# Reshaping a minibinder against a TY-Chap N-terminal domain

The site on this Actinomycetes TY-Chap N-terminal domain-containing protein poses a mixed chemical problem. Its strands carry aromatic, aliphatic and amide side chains, while the surrounding loops bring both positive and negative charges. A binder has to cover the greasy patches while accommodating the polar groups between them.

Target sequence: MDWEHFITALAEELAKLPAGALVVISEPGEGKQSRYVQFAQSSGELVGYVVYNGFLDERVRATPRGEEAIMDAGWNPPRGPHDNWWQSLGWPATSKQYRDLARAIVIALRDGYGIDDISHWRYQAWNERSGEPIELRGLGLRPR

Starting binder, a helical minibinder of 79 residues: MEILAAEARGMTLDEFVTDLYDIRKQLRPKDRKVIEELIEALEAAGLSDEEKERRADEVLRRHPGFDLRAVVDAYFARQ

This is the structural model for those sequences.
Amino acid sequence: MDWEHFITALAEELAKLPAGALVVISEPGEGKQSRYVQFAQSSGELVGYVVYNGFLDERVRATPRGEEAIMDAGWNPPRGPHDNWWQSLGWPATSKQYRDLARAIVIALRDGYGIDDISHWRYQAWNERSGEPIELRGLGLRPR
Amino acid sequence: MEILAAEARGMTLDEFVTDLYDIRKQLRPKDRKVIEELIEALEAAGLSDEEKERRADEVLRRHPGFDLRAVVDAYFARQ
Repeated sequence: MDWEHFITALAEELAKLPAGALVVISEPGEGKQSRYVQFAQSSGELVGYVVYNGFLDERVRATPRGEEAIMDAGWNPPRGPHDNWWQSLGWPATSKQYRDLARAIVIALRDGYGIDDISHWRYQAWNERSGEPIELRGLGLRPR
Repeated sequence: MEILAAEARGMTLDEFVTDLYDIRKQLRPKDRKVIEELIEALEAAGLSDEEKERRADEVLRRHPGFDLRAVVDAYFARQ
């Protein structure tokens, strides 16, 4: 999957998320071997997350240079309720804001973690209030 | 009480901790912190399983609005 196509697809899907939406996009594997990104949409903001090294096995951690790339892309280190690298958008956000967040996700994955292909990654998305799944039909990845 | 949820499923503590990492990434942010505290308690070096379980129970007592059994059951229902 081309990174620019993923940025566009992710931005479009994020803009459609209803209040209460939770999203995880993760590589195959379990526990500390699986790298991932997350989104949580509330009535007032959308928070994006990139996995922090503390939740990963040493073999899949970002290097210090990779963490620098993550910070330079605008990600904040864990603090308070934010257990992973995080940044947020006020809701509603502009199309540019969604694209910038999606690009920051790609920079974290590609430049932070050295990942060159996410075509085999899968997503899970659902509304926390209803428990109902959310389909991200335009994302270009299969659900888990 | 929530450690009993793992025992009821026939899981070792190590297997349960592996699942907690996967469960945590699926939760809303405030609930992730509860799971993080549980992982820290259950992975504490040099402690017996009984002491780890006591520490995990203390975590849950500090978060009375968090229903670990419901969270674990939902996770396995989605598998």

All structures and outcomes here are computed, and none has been checked by experiment. The starting binder meets the target mainly through its second and third helices and the loop joining them. Each trial is made from, and compared with, the best design so far, and substitutions always refer to the binder.

## Trial 1: R24Q/K25P

In helix 2, R24 hydrogen-bonds to target Y36, lies against F55 and forms a salt bridge with D83. Its neighbor K25 rests on target V24 and Y36, hydrogen-bonds to S34 and, through its backbone, to Q38, and sits near the like-charged R144.

The variant is predicted to bind far more weakly, with no reliable placement on the target. Glutamine cannot form the salt bridge, and proline lacks lysine's reach and may distort the helix. Either could be responsible.

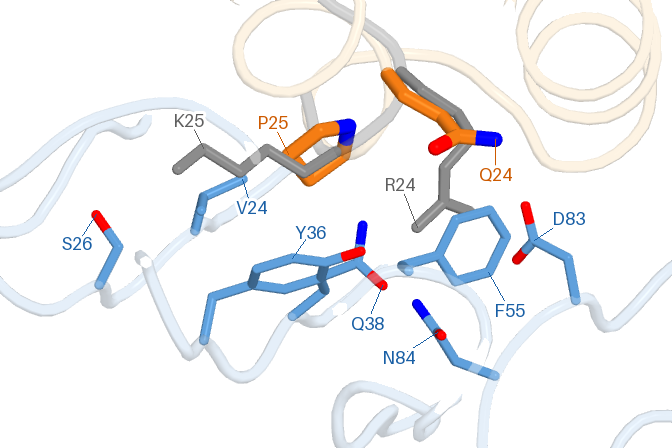
K25P and R24Q near target V24, Y36, Q38, F55 and D83, with old side chains in gray, new ones in orange and target residues in blue. Each close-up shows one of several predicted models, with close polar atoms joined by dashes; the text follows the consensus of the predictions, so the two can differ.

## Trial 2: Y21D/R28N/R32S

Y21, in helix 2, covers target G31, K32 and F55. The loop residue R28 lies along target L22 and pairs with E128. R32, in helix 3, hydrogen-bonds to target Q38, leans on Y49 and forms a salt bridge with D83.

These substitutions are predicted to impair binding severely, and the complex no longer takes a dependable shape. Losing an aromatic ring and both long cations probably removes too much surface and charge pairing at once.

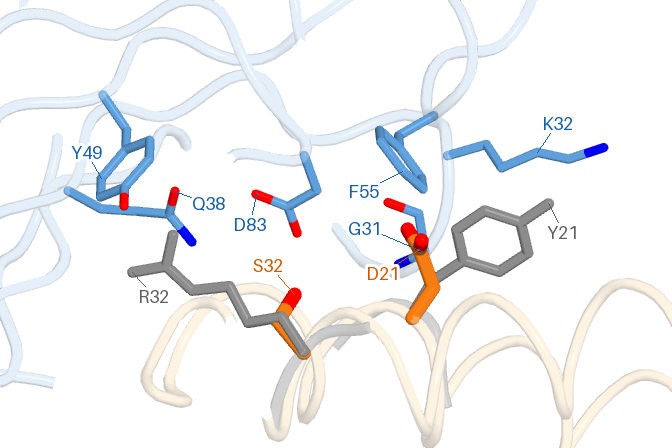
R32S and Y21D, with the variant laid onto the earlier design's pose, near target G31, K32, Q38, Y49, F55 and D83.

## Trial 3: D22L

D22, in helix 2, touches target E30 and hydrogen-bonds to the backbone of G31.

Leucine is expected to hurt, and the binder's position becomes uncertain. Its side chain cannot accept a hydrogen bond, which suggests that this target loop needs a polar partner, even an acidic one next to E30.

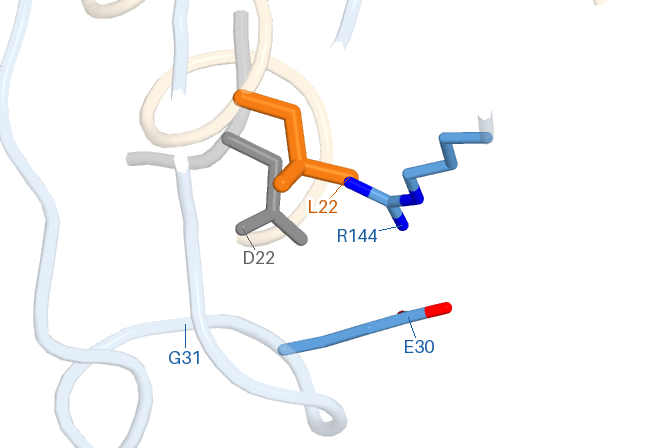
D22L beside target E30, G31 and R144.

## Trial 4: D22S/R24Q/R32K

D22 holds the target's G31 backbone, while R24 and R32 both pair with target D83 and hydrogen-bond to Y36 and Q38, respectively.

Predicted binding is much weaker, and no trustworthy pose emerges. Each replacement is polar, but serine is shorter than aspartate, glutamine is neutral and lysine offers fewer hydrogen-bond donors than arginine. Polarity alone seems insufficient for this group of positions.

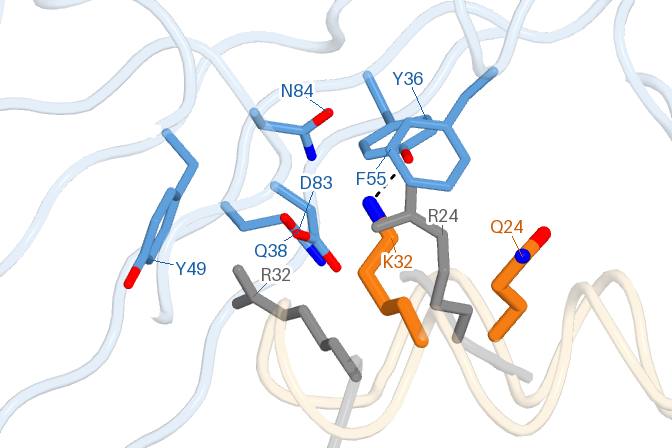
R32K and R24Q among target Y36, Q38, Y49, F55 and D83.

## Trial 5: K25R/P29M/R32K

K25 reaches across target V24 and Y36 to S34. P29, at the start of helix 3, sits against target A40 and Y49, and R32 links target Q38, Y49 and D83.

This combination is predicted to impair binding and leaves the docking unresolved. Charge is conserved, so shape or hydrogen-bond geometry is the likelier cause. Methionine also gives up proline's compact, rigid ring, but the effects cannot be separated.

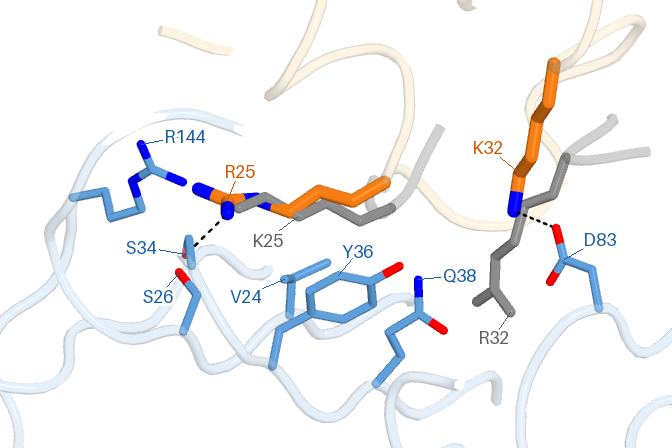
K25R and R32K near target V24, S34, Y36, Q38, D83 and R144.

## Trial 6: R28D/E36D/E43T

R28 contacts target L22 and E128. In helix 3, E36 touches target F55 near the like-charged D83, and E43 only grazes target K32.

The variant is predicted to bind much more weakly and has no well-defined pose. R28D is the natural suspect because it replaces the partner of target E128 with another acid, although it is not tested alone.

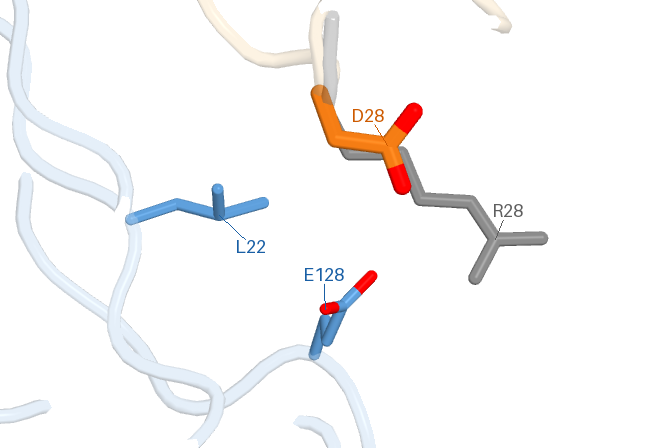
R28D, with the variant laid onto the earlier design's pose, near target L22 and E128.

## Trial 7: Q26W

Q26, in helix 2, hydrogen-bonds to target Q124 and lies against W126.

Tryptophan leaves predicted binding about the same and is not kept. Its ring contacts target V24, Q124, W126 and R144, but the hydrogen bond disappears, as does a contact between binder T18 and target E30. The gains and losses may roughly cancel.

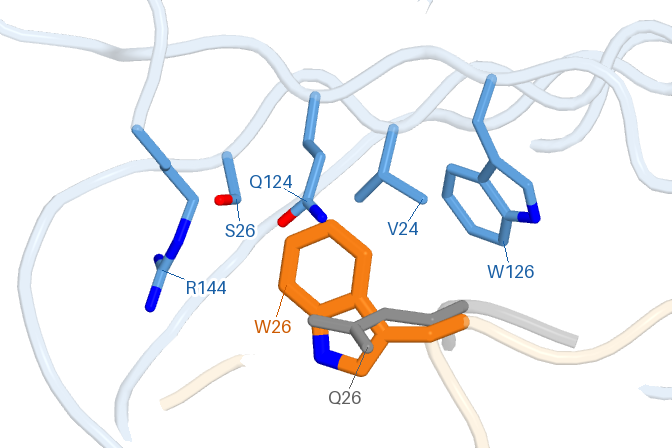
Q26W among target V24, S26, Q124, W126 and R144.

## Trial 8: Q26F

The same Q26, with its hydrogen bond to target Q124 and contact with W126, now becomes phenylalanine.

This variant is predicted to bind more tightly and becomes the best design so far. F26 meets target V24, Q124, W126 and R144, just as tryptophan does, so the list of partners does not explain the difference. The smaller ring may simply fit this partly hydrophobic patch more comfortably.

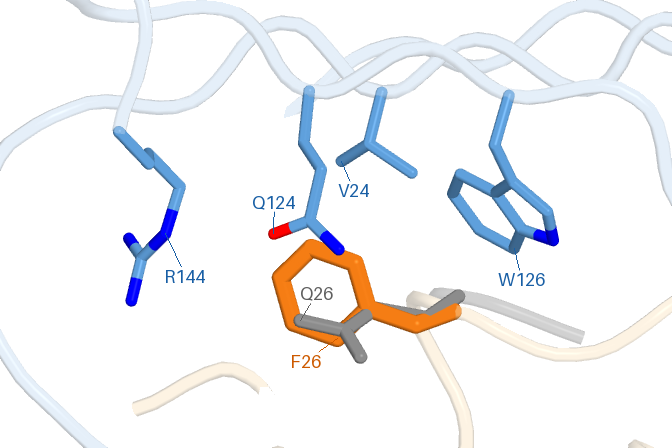
Q26F among target V24, Q124, W126 and R144.

## Trial 9: D49E

D49 lies in helix 4 and makes no lasting contact with the target.

No appreciable change in binding is predicted, so aspartate stays. E49 also remains clear of the target, and a slightly longer acid probably matters little here.

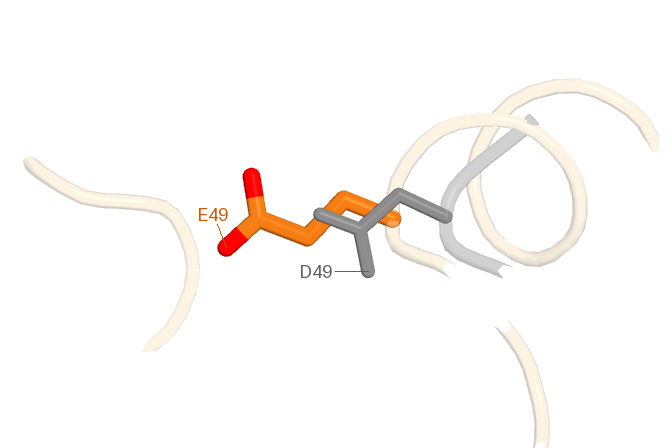
D49E, with no target residue close enough to be drawn.

## Trial 10: R24K/E37A

R24 engages target Y36, F55 and D83, whereas E37, in helix 3, has no persistent target partner.

The pair is predicted to improve binding, and both substitutions join Q26F in the best design so far. K24 keeps the hydrogen bond, the contact with F55 and the salt bridge. A37 stays off the target, while binder K33 gains a contact with target D83. Lysine apparently serves at position 24, and removing an acid may favor the approach to D83, but neither change can take the credit alone.

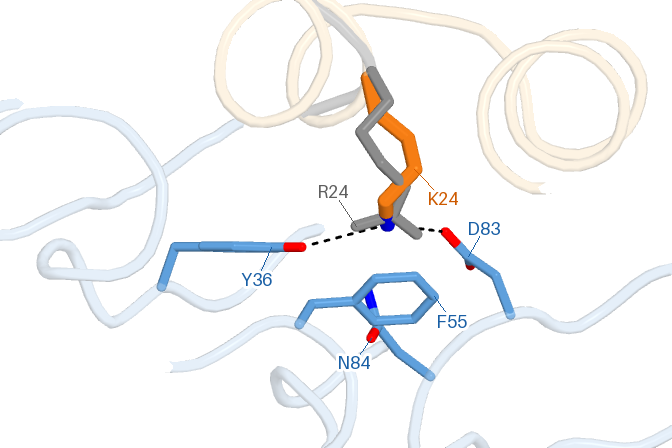
R24K beside target Y36, F55, D83 and N84.

## Trial 11: E36F/R78G

E36 touches target F55, and R78, in helix 5, rests against target W126.

Together the substitutions are expected to hurt. F36 still meets F55 but finds no new partner, and G78 loses the contact with W126. That loss, or glycine's tendency to loosen a helix, could mask any benefit from the new ring.

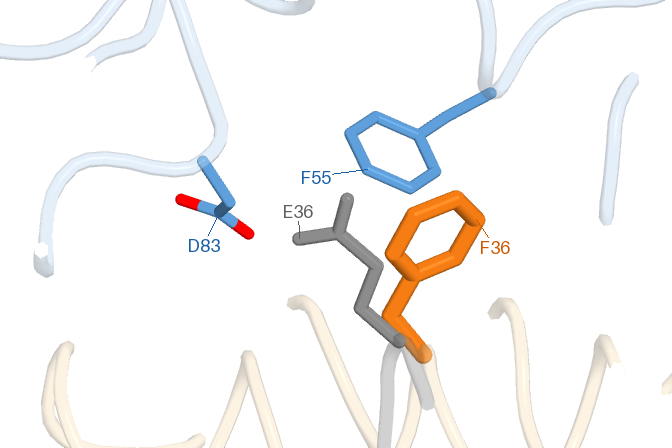
E36F near target F55 and D83.

## Trial 12: T18S/L42A/A74G

T18, in helix 2, now only brushes target G31. Neither L42 in helix 3 nor A74 in helix 5 has a steady contact with the target.

The variant is predicted to bind more weakly. The replaced positions touch the target as little as before, but binder P29 loses target A40, binder K33 loses D83, and binder E36 moves against that like-charged aspartate. The smaller side chains may support the helices less well and so shift the binding face indirectly.

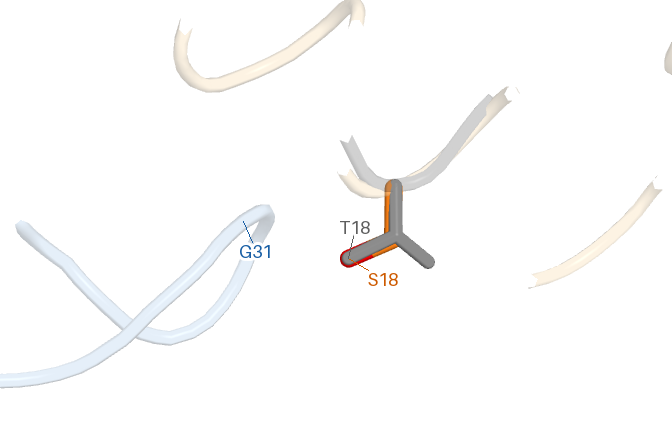
T18S next to target G31.

## Trial 13: Y21H/R28K/E43A

Y21 spans target G31, K32 and F55, R28 contacts L22 and pairs with E128, and E43 lies at the fringe of target K32.

A large loss of binding is predicted, with no convincing arrangement of the complex. Histidine keeps a ring and lysine keeps the charge, so the size of tyrosine or the flat guanidinium group of arginine may matter. E43A could also contribute.

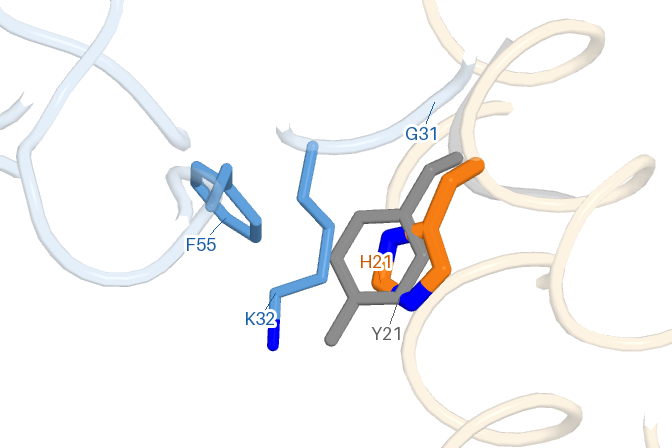
Y21H near target G31, K32 and F55.

## Trial 14: R28I/R32Q/E43Q

R28 and R32 form salt bridges with target E128 and D83 while lying against L22 and Y49, respectively. E43 makes only glancing contact with target K32.

This set is expected to hurt badly, and the binder cannot be placed with confidence. Isoleucine could in principle cover L22 and glutamine could hydrogen-bond to Q38, but neither supplies a positive charge. The lost salt bridges are a plausible cause.

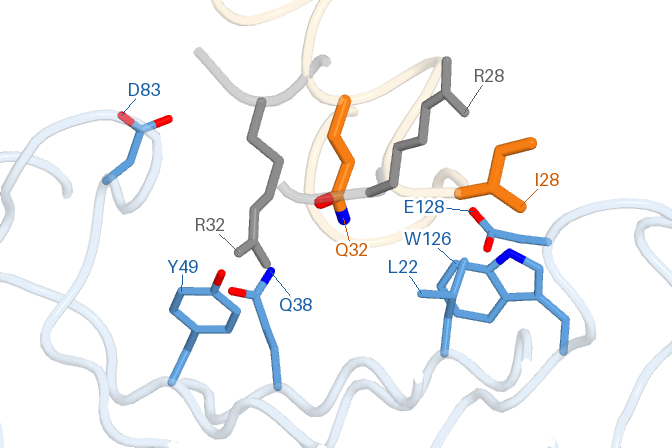
R32Q and R28I near target L22, Q38, Y49, D83, W126 and E128.

## Trial 15: R62E

R62, in helix 4, has no regular contact with the target.

Reversing its charge leaves predicted binding essentially unchanged, and the substitution is not carried forward. E62 stays away from the interface. Binder P29 again loses target A40, which suggests that this contact alone does not account for trial 12.

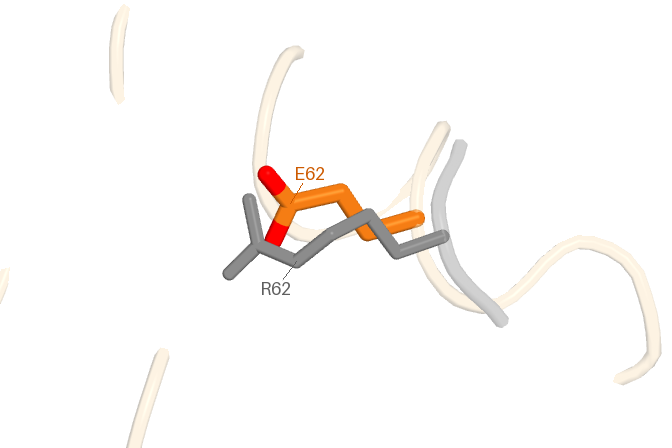
R62E, with no target residue near enough to be shown.

## Trial 16: K33P/E36K/D49E

In helix 3, K33 hydrogen-bonds to the backbone of target G80 and touches P81 and D83, while E36 lies against F55. D49 is off the interface.

The variant is predicted to bind more tightly, and all these substitutions are kept. P33 retains only the contact with P81, K36 still meets F55, and E49 has no target partner. Binder K24 also loses its hydrogen bond to target Y36, so the contacts do not explain the gain. A positive charge at position 36 may suit the neighborhood of D83, or proline may steady the first turn of the helix. D49E made no difference alone in trial 9, making it the least likely contributor.

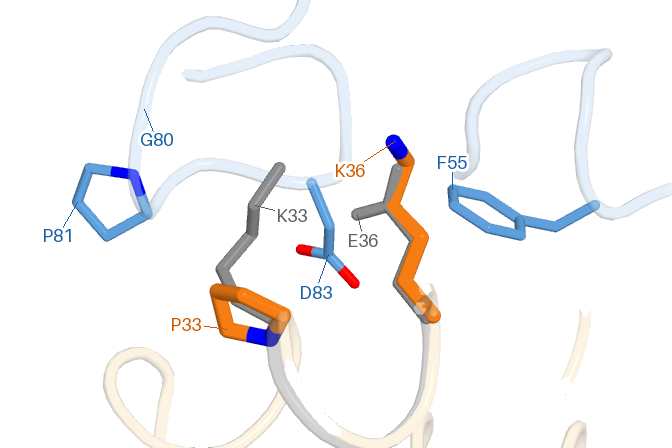
K33P and E36K near target F55, G80, P81 and D83.

## What the target asks of a binder

The best design overall comes from trial 16 and carries R24K/Q26F/K33P/E36K/E37A/D49E. It is predicted to bind far more tightly than the start, with a confidently modelled interface.

Final sequence: MEILAAEARGMTLDEFVTDLYDIKKFLRPKDRPVIKALIEALEAAGLSEEEKERRADEVLRRHPGFDLRAVVDAYFARQ

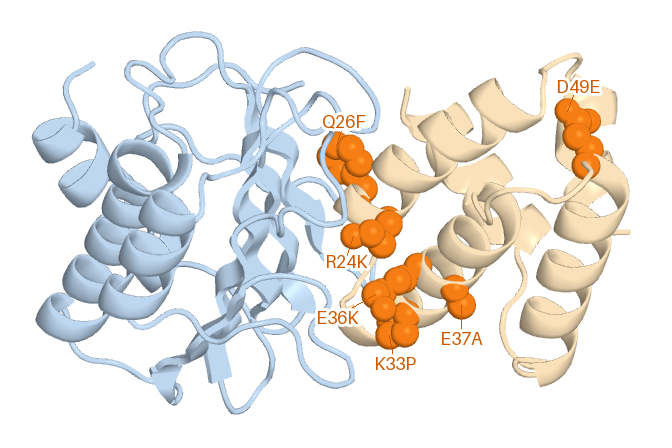
The whole final complex, with the target in pale blue, the binder in pale orange and side chains that differ from the start as orange spheres.

The predictions favor long cationic side chains facing the target's acids: binder R28 at E128, and binder K24 and R32 at D83. Their hydrocarbon stems can also cover target L22, F55 and Y49. Every variant that changes R28 or R32 is predicted to bind more weakly, even with lysine as the replacement, although all contain other substitutions.

Aromatic rings are favored at binder position 21, over target G31, K32 and F55, and at position 26, beside target V24 and W126. At 26, phenylalanine is predicted to help where tryptophan does not. Binder D22 supplies a hydrogen bond to the target's G31 backbone, K25 reaches across target V24 and Y36 to S34, and P29 fits against target A40 and Y49. P33 and K36, favored as part of a combination, extend the interface to target P81 and F55.

The predictions argue against leucine at binder position 22 and against combinations that remove the interface cations. They also caution against shrinking several supporting side chains at once, even ones that hardly touch the target.